Antibody substitutions against the nucleoid-associated protein RAS1_00490

The starting design is an antibody Fv that sits across helices, strands and loops of RAS1_00490, a nucleoid-associated protein from Planctomycetota. All structures and changes in binding here are computed predictions, and none has been checked by measurement.

Target, possibly one domain of the protein: MFGQLGQLAGLLKNAGKIRESMERMQQRLAAARFVGDAGAGQVQATVDGRGEMVSMKISPVLLSGGDVELLEDLVCAAVRDAVNRSREGMAKEMQDVTGGLGLPAGMEGLLGGGPQP

Starting design: VH: EVQLVESGAEVKKPGASVKVSCKASGYTFTRYFMHWVRQAPGQRLEWMGWINAKTGGTKYSQKFQDRVTITRDTSASTAYMELSSLRSEDTAIYYCARLFPSDDDSRPGALTSGLGYWGQGTLVTVSS VL: QSALTQPASVSGSPGQSITISCTGTSSDDGYGLYVSWFQQHPGKAPKLMLYDNSNRPSGVSSRFSGSKSGNTASLTISGLQAEDEADYYCSSLGFDMELVFGGGTKLTVL

In silico complex, binder last:
Amino acid sequence: MFGQLGQLAGLLKNAGKIRESMERMQQRLAAARFVGDAGAGQVQATVDGRGEMVSMKISPVLLSGGDVELLEDLVCAAVRDAVNRSREGMAKEMQDVTGGLGLPAGMEGLLGGGPQP
Amino acid sequence: EVQLVESGAEVKKPGASVKVSCKASGYTFTRYFMHWVRQAPGQRLEWMGWINAKTGGTKYSQKFQDRVTITRDTSASTAYMELSSLRSEDTAIYYCARLFPSDDDSRPGALTSGLGYWGQGTLVTVSS
Amino acid sequence: QSALTQPASVSGSPGQSITISCTGTSSDDGYGLYVSWFQQHPGKAPKLMLYDNSNRPSGVSSRFSGSKSGNTASLTISGLQAEDEADYYCSSLGFDMELVFGGGTKLTVL
């Protein structure tokens, strides 16, 4: 009981630092770029560190012959790959923020930016 | 269980044409591109082109684009490669090949960098 | 338009590790992101050993590994065996969906 009270008191003293670290993390995530691809590079999707779409590059040859199903499959796969890479990047940033602040394990949820499932 | 079975060896004279078939089994024929690759005796592998088995769309190597025609018959699960205006330099083994599936088999159009399934090869000899 | 350059030959003794290189002419095209490797014994069709730079199909020995750095891909064979003596080709699928093969490397096991 007393050890848990001491950890909570430390967290409250650092509330301003936590907010500043969160704001800086969100800025780094928004500036970060993660590229996923599918079809051995035929579709490439770029997302930022928050998983927001930034751009996409599609081989013009995929439009030849009218295979819309192939194009749709590759787009979905490329976006999924990019989002997975951004989730790994967000998890690393969260670990760096929590380690730099000395937070106990399992408190990442308090920062409101934990990795999505 | 994926099998690609090619037609038998051919002997042709210069100026003739040859049409090699490649019958596919063990997978849904229209879900994958079919590639054609040749190899002259003692020489490197040369990519000739591909066909999208679903749509019939093709892309040819610049070296062969004036002489090669790749087609398919979806009801027979068979691809064809026809090479016209044959020369002695066209003596080679001609392979059909299909890409190895991606990690996500539920996405049948996904491409990898690798031709994982090959026919046994068709020797075409061009001699006068 | 890309080209892939391989050494004409390499050799090694049983038990050694050897590496075969495959170098593209430019990395600015993006097409060289994914390289595959083939083994070919005389009179046989090529066999896929690696795809997408480093992935092994099922049934390929873990002695075969691959990597890529910049525009150079590498195939490494550890624990070299007599049956590894063959021709080895790299290939890549370009952004324009053209497949390109390297010139091939003859591996001799001494």

Numbering runs sequentially along each chain. Antibody residues are marked VH or VL, and unmarked residues belong to the target.

VH faces an acidic patch. VH N52 hydrogen-bonds to D67, VH K54 forms salt bridges with D67 and E69, and VH R107 pairs with D73. VL covers the stretch from D37 to L62, with VL Y34 hydrogen-bonded to D37 and VL F95 lying across Q42 and K57 to P60. Each mutant is made from the working design, the best so far, and compared with it.

1. What do VH L111Q and VL D52I do together? VH L111 rests against G39, and VL D52 grazes A40. Prediction: binding is greatly reduced. The mutant cannot be placed reliably on the target. A polar amide may suit the surface at G39 less than leucine does, but either substitution could be responsible.

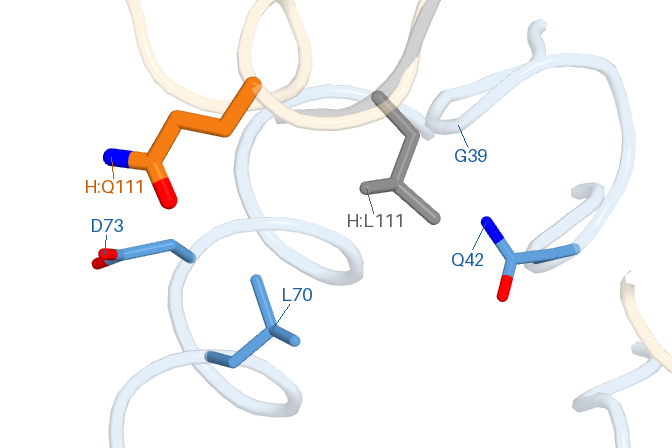
VH L111Q near G39, Q42, L70 and D73, with the old side chain gray, the new one orange and target residues blue, as in all close-ups. Each close-up shows one of several predicted models, with close polar atoms joined by dashes; a bond that most other predictions lack is treated as absent in the text.

2. How does VH R107N fare? The arginine lies against D73, forming a salt bridge and a hydrogen bond to its backbone, but is also near the like charge of R80. Prediction: the mutant ranks worse. Asparagine keeps the contact and hydrogen bond but loses the salt bridge, apparently with too little in return.

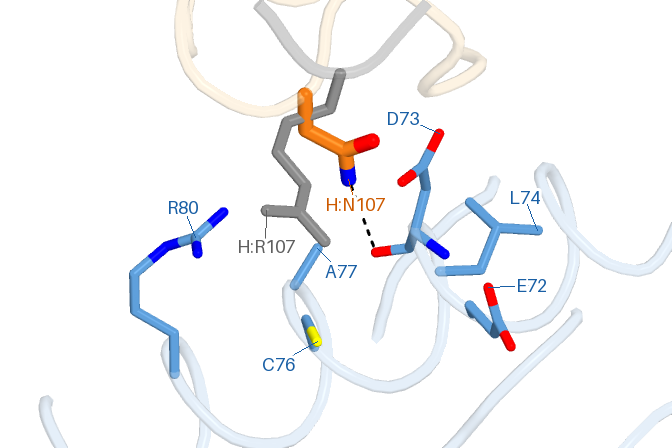
VH R107N with D73, A77, R80 and their neighbours.

3. What follows from VH S113T with VL L33T? The old residues only brush A40 and Q44, respectively. Prediction: binding is essentially unchanged. Neither threonine makes a lasting contact, and VH W50 and VL F95 lose some packing. Both substituted positions seem peripheral.

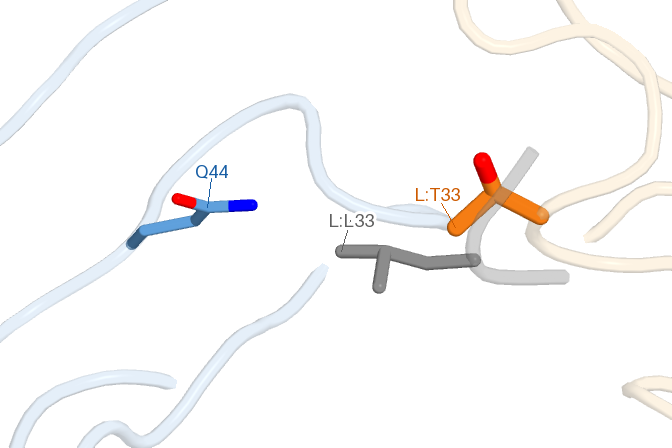
VL L33T beside Q44.

4. What happens with VH F33L and VL L93T? VH F33 sits against L70, while VL L93 lightly touches G39, A40 and Q42. Prediction: this pair ranks far worse. No dependable binding arrangement emerges. Leucine may cover L70 less well than an aromatic ring, though the VL substitution could also contribute.

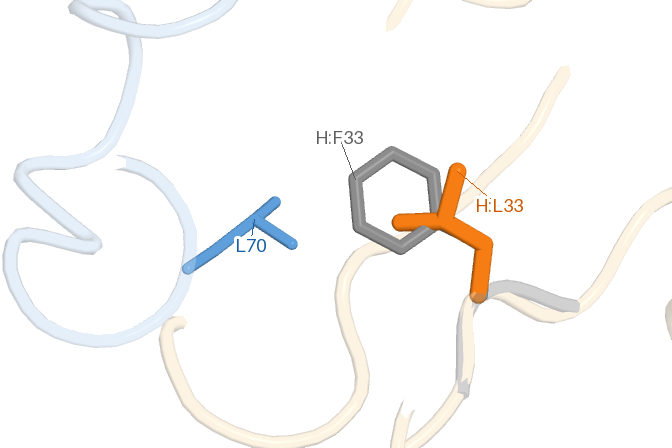
VH F33L near L70, with the mutant laid onto the earlier design's pose.

5. What is the effect of VH W50Y? The tryptophan lies against V61. Prediction: the substitution impairs binding. Tyrosine only skims V61, although VH P108 gains contact with D73. The larger indole ring probably reaches this hydrophobic side chain better.

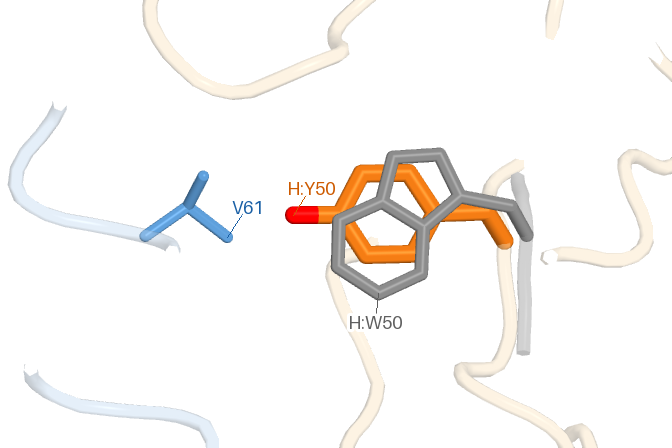
VH W50Y beside V61.

6. How do VH R107L and VL G94E compare? The arginine pairs with D73 close to R80, and the glycine's backbone hydrogen-bonds to Q42. Prediction: the mutant ranks about the same, so the working design stays. Leucine lies against D73 and A77, and glutamate preserves the backbone bond. Nonpolar contact and relief from R80 may offset the lost polar bonds, or VL E94 may compensate.

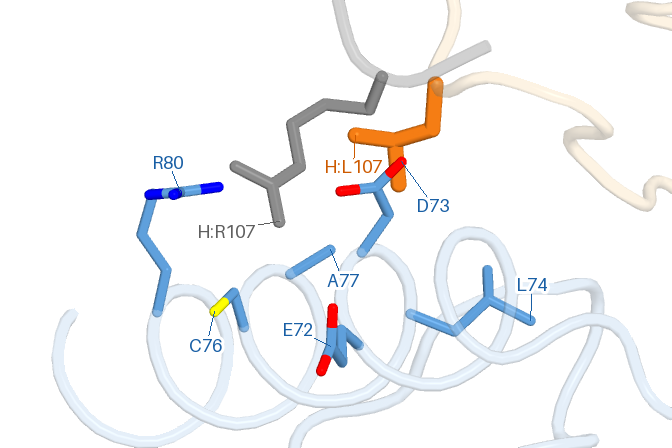
VH R107L with D73, A77, R80 and their neighbours.

7. What about VH F33N with VL L33I? The phenylalanine covers L70, and the leucine just reaches Q44. Prediction: binding is sharply reduced. The modelled complex has no settled arrangement. Since VL L33T was tolerated in mutant 3, losing the ring over L70 is the likelier cause, though it is not isolated.

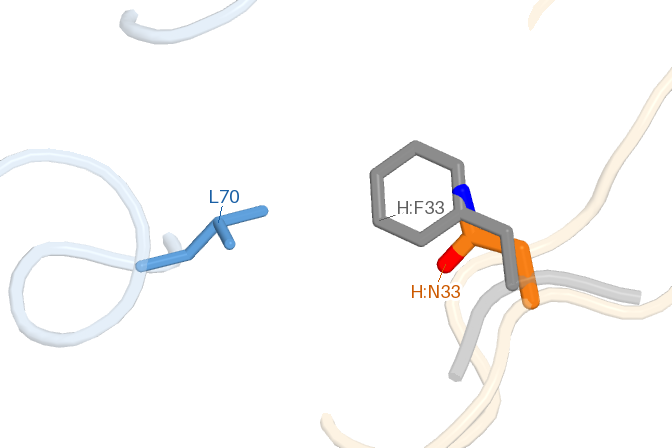
VH F33N near L70.

8. What comes of VL F95G and VL D96Y? VL F95 spans Q42 and K57 to P60, with a backbone hydrogen bond to S59, while VL D96 grazes S59 and V61. Prediction: the combination ranks worse. Glycine retains only the backbone bond. The new tyrosine meets P60 and V61, and VL Y31 reaches S59, but these contacts apparently cannot replace the phenylalanine's broad coverage.

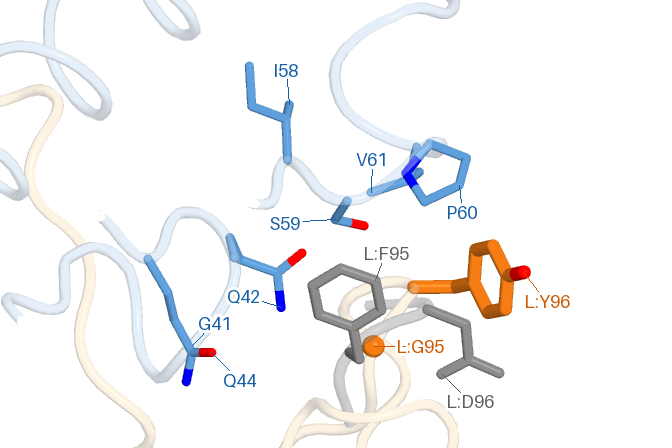
VL F95G and VL D96Y with Q42, S59, P60, V61 and nearby residues.

9. How does VL F95S fare alongside VL M97A? The phenylalanine covers Q42 and K57 to P60, and the methionine contacts Q42, V61 and L62. Prediction: binding is severely impaired. The antibody's position on the target becomes uncertain. Shrinking both side chains probably removes much of the hydrophobic surface of CDR-L3.

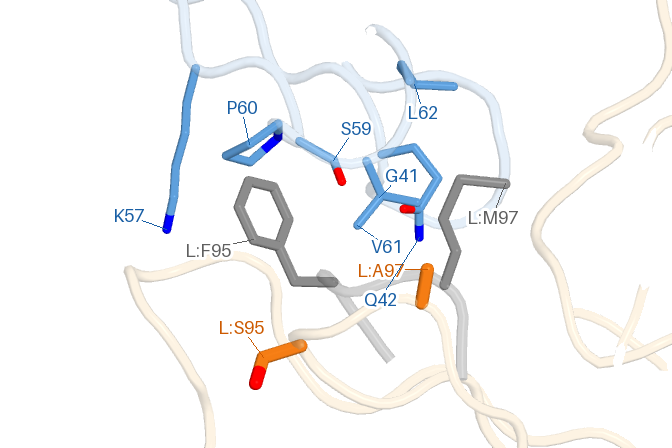
VL F95S and VL M97A near Q42, P60, V61 and L62, laid onto the earlier design's pose.

10. What do VH P108A and VL D96N do? The proline brushes D73, and the aspartate brushes S59 and V61. Prediction: binding is improved, and this mutant becomes the working design. VH A108 settles against D73 and L74, while VL N96 only grazes V61. VH R107 gains a salt bridge to D67 and VH R31 one to E69, although VL F95 loses some packing. Removing proline may let CDR-H3 fit the helix, and removing a negative charge may suit an acidic site. Their shares cannot be separated.

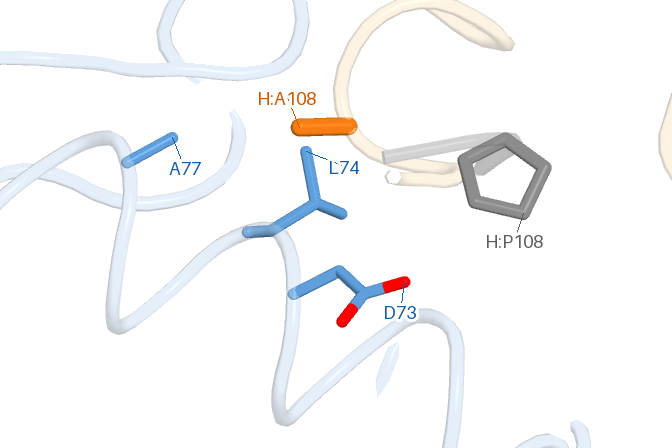
VH P108A with D73, L74 and A77, with the old binder laid onto the new pose.

11. What follows from VH T55K with VH L111T? VH T55 touches D67, and VH L111 now rests on G39 and Q42. Prediction: the mutant ranks worse. Lysine contacts D67 without a salt bridge, and VH K54 loses its own bridge there. Threonine only skims G39, Q42, L70 and L74, so it may be too short and polar for this spot, though both substitutions could contribute.

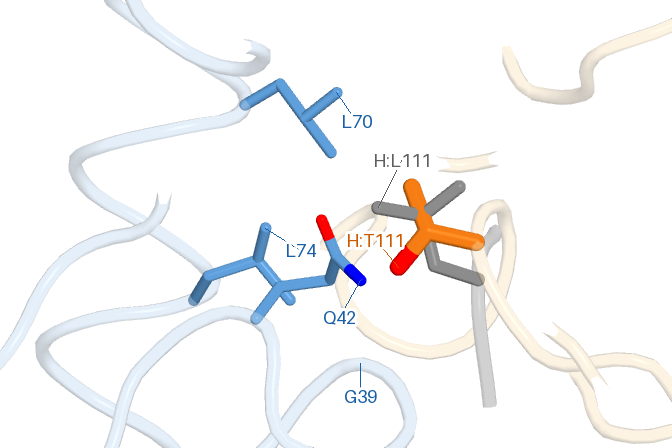
VH L111T among G39, Q42, L70 and L74.

12. What is the effect of VH N52K? The asparagine hydrogen-bonds to D67. Prediction: binding is greatly reduced. No reliable placement is found. Although lysine complements the charge of D67, it is probably too long for a position where a compact amide makes the bond.

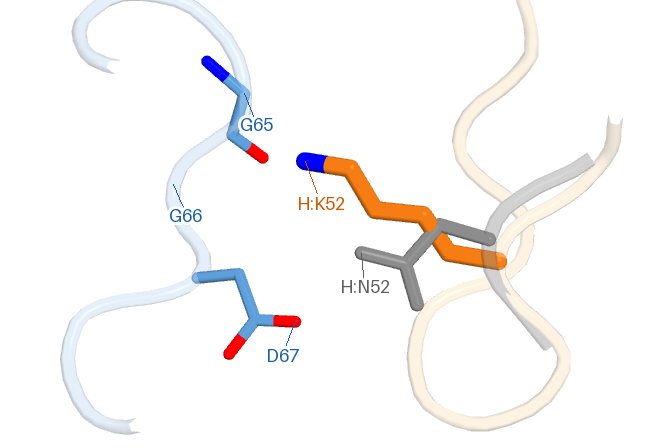
VH N52K near G65, G66 and D67, laid onto the earlier design's pose.

13. How does VH L111K fare? The leucine sits against G39 and Q42. Prediction: the substitution impairs binding. Lysine makes only glancing contact with D37, A40 and D81. VL F95 regains packing, but VH R107 loses its salt bridges to D67 and E69. Together with mutants 1 and 11, this suggests a preference for a nonpolar side chain here.

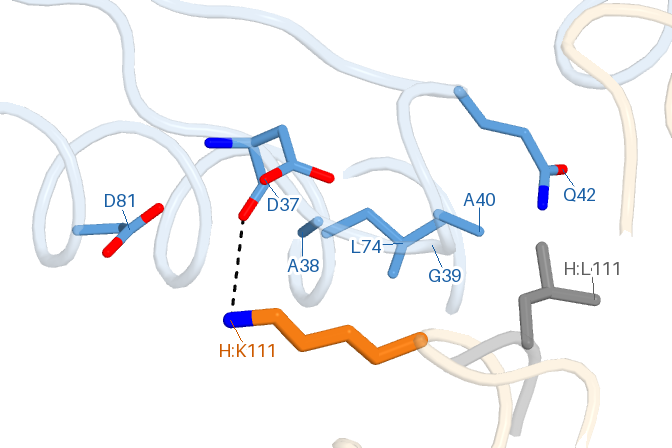
VH L111K with D37, G39, A40, Q42, D81 and nearby residues.

14. What happens with VL N55K? This CDR-L2 asparagine has no lasting contact with the target. Prediction: the mutant ranks better and becomes the working design. Lysine makes no steady contact either. Elsewhere, VH S106 meets D73 and VL F95 regains Q42 and K57, while VH R31 loses its bridge to E69. Long-range attraction to the acidic site is possible, but direct contacts do not explain the gain.

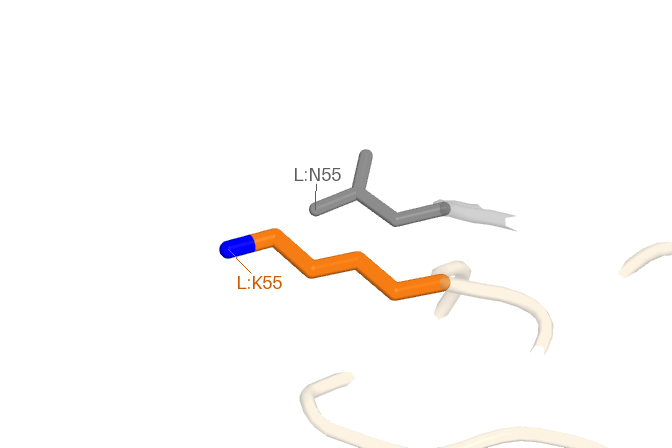
VL N55K, with no target residue close enough to be drawn.

15. What comes of VH F100E and VH R107Y? VH F100 has no steady target contact. VH R107 now forms salt bridges with D67 and E69 and lies along E69, L70 and D73. Prediction: binding is reduced. Tyrosine keeps the packing and a backbone bond to D73, but offers D67 only a hydrogen bond. Glutamate makes no lasting contact. Both substitutions make the loop more negative, which probably suits the acidic patch poorly.

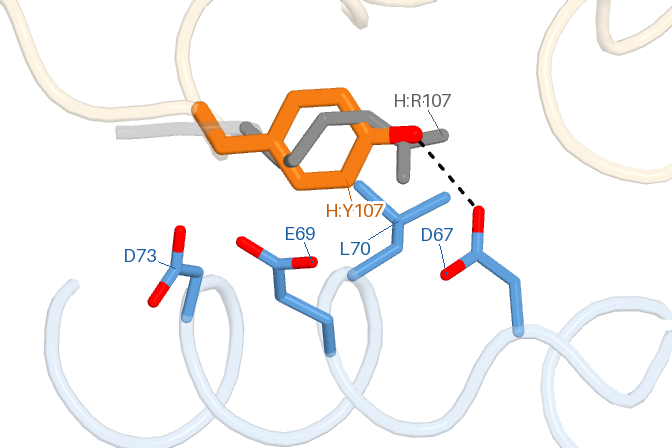
VH R107Y with D67, E69, L70 and D73.

16. How do VH T55S and VL F95V compare? The threonine touches D67, and the phenylalanine again spans Q42 and K57 to P60. Prediction: the pair ranks far worse. Serine merely brushes G65 and D67, valine does the same at Q42 and S59, and VH K54 loses its bridge to D67. The smaller side chains appear to loosen both sides of the interface.

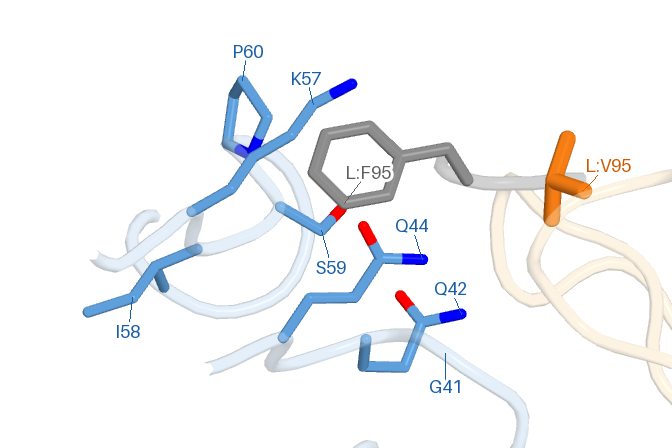
VL F95V with Q42, K57, I58, S59, P60 and nearby residues.

17. What does VH G109S do? The glycine makes no steady contact with the target. Prediction: binding is impaired. Serine adds no contact of its own. VH S106 loses D73, and VL F95 gives up I58 and P60 while gaining G41. Glycine may allow a CDR-H3 shape that serine disfavors.

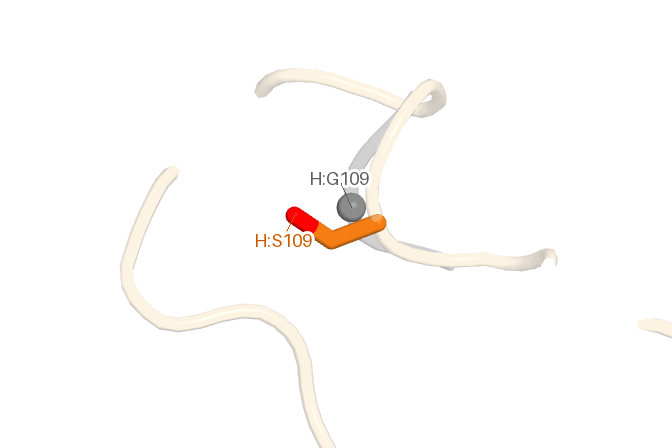
VH G109S, with no target residue close enough to be drawn.

The best design is mutant 14, which carries VH P108A, VL D96N and VL N55K. Its predicted binding is much better than that of the starting design, and its interface is modelled with moderate confidence.

Final design: VH: EVQLVESGAEVKKPGASVKVSCKASGYTFTRYFMHWVRQAPGQRLEWMGWINAKTGGTKYSQKFQDRVTITRDTSASTAYMELSSLRSEDTAIYYCARLFPSDDDSRAGALTSGLGYWGQGTLVTVSS VL: QSALTQPASVSGSPGQSITISCTGTSSDDGYGLYVSWFQQHPGKAPKLMLYDNSKRPSGVSSRFSGSKSGNTASLTISGLQAEDEADYYCSSLGFNMELVFGGGTKLTVL

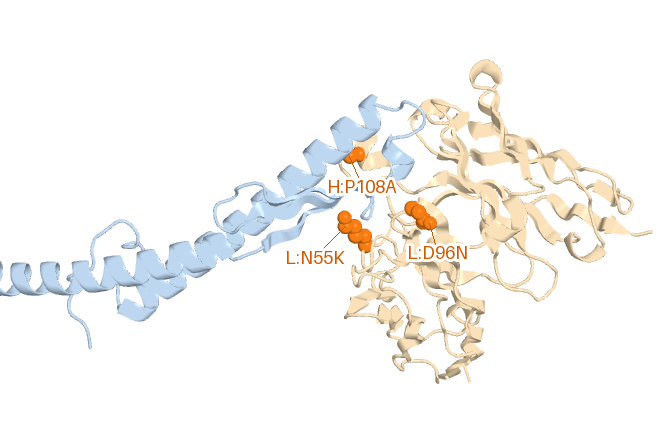
The final complex, with the target pale blue, the binder pale orange and side chains that differ from the start as orange spheres.

The predictions favor large hydrophobic side chains over the target's nonpolar surfaces: VH F33 at L70, VH W50 at V61, VH L111 at G39, Q42 and L74, VL F95 across K57 to P60, and VL M97 at Q42 and V61. The evidence for VH F33, VL F95 and VL M97 comes only from paired substitutions. VL Y34 keeps its hydrogen bond to D37, and VL D29 pairs with K57 in the final model, but neither was varied.

At the acidic patch, they favor a compact hydrogen-bonding residue at VH N52, with positive charges at VH K54 and VH R107, although leucine at the latter was tolerated in one early pair. They also favor small residues at VH A108 and VH G109, neutral VL N96 in company with VH A108, and lysine at VL position 55. Avoid shrinking the aromatic residues, putting polar side chains at VH position 111, or adding lysine simply because an acidic residue is nearby.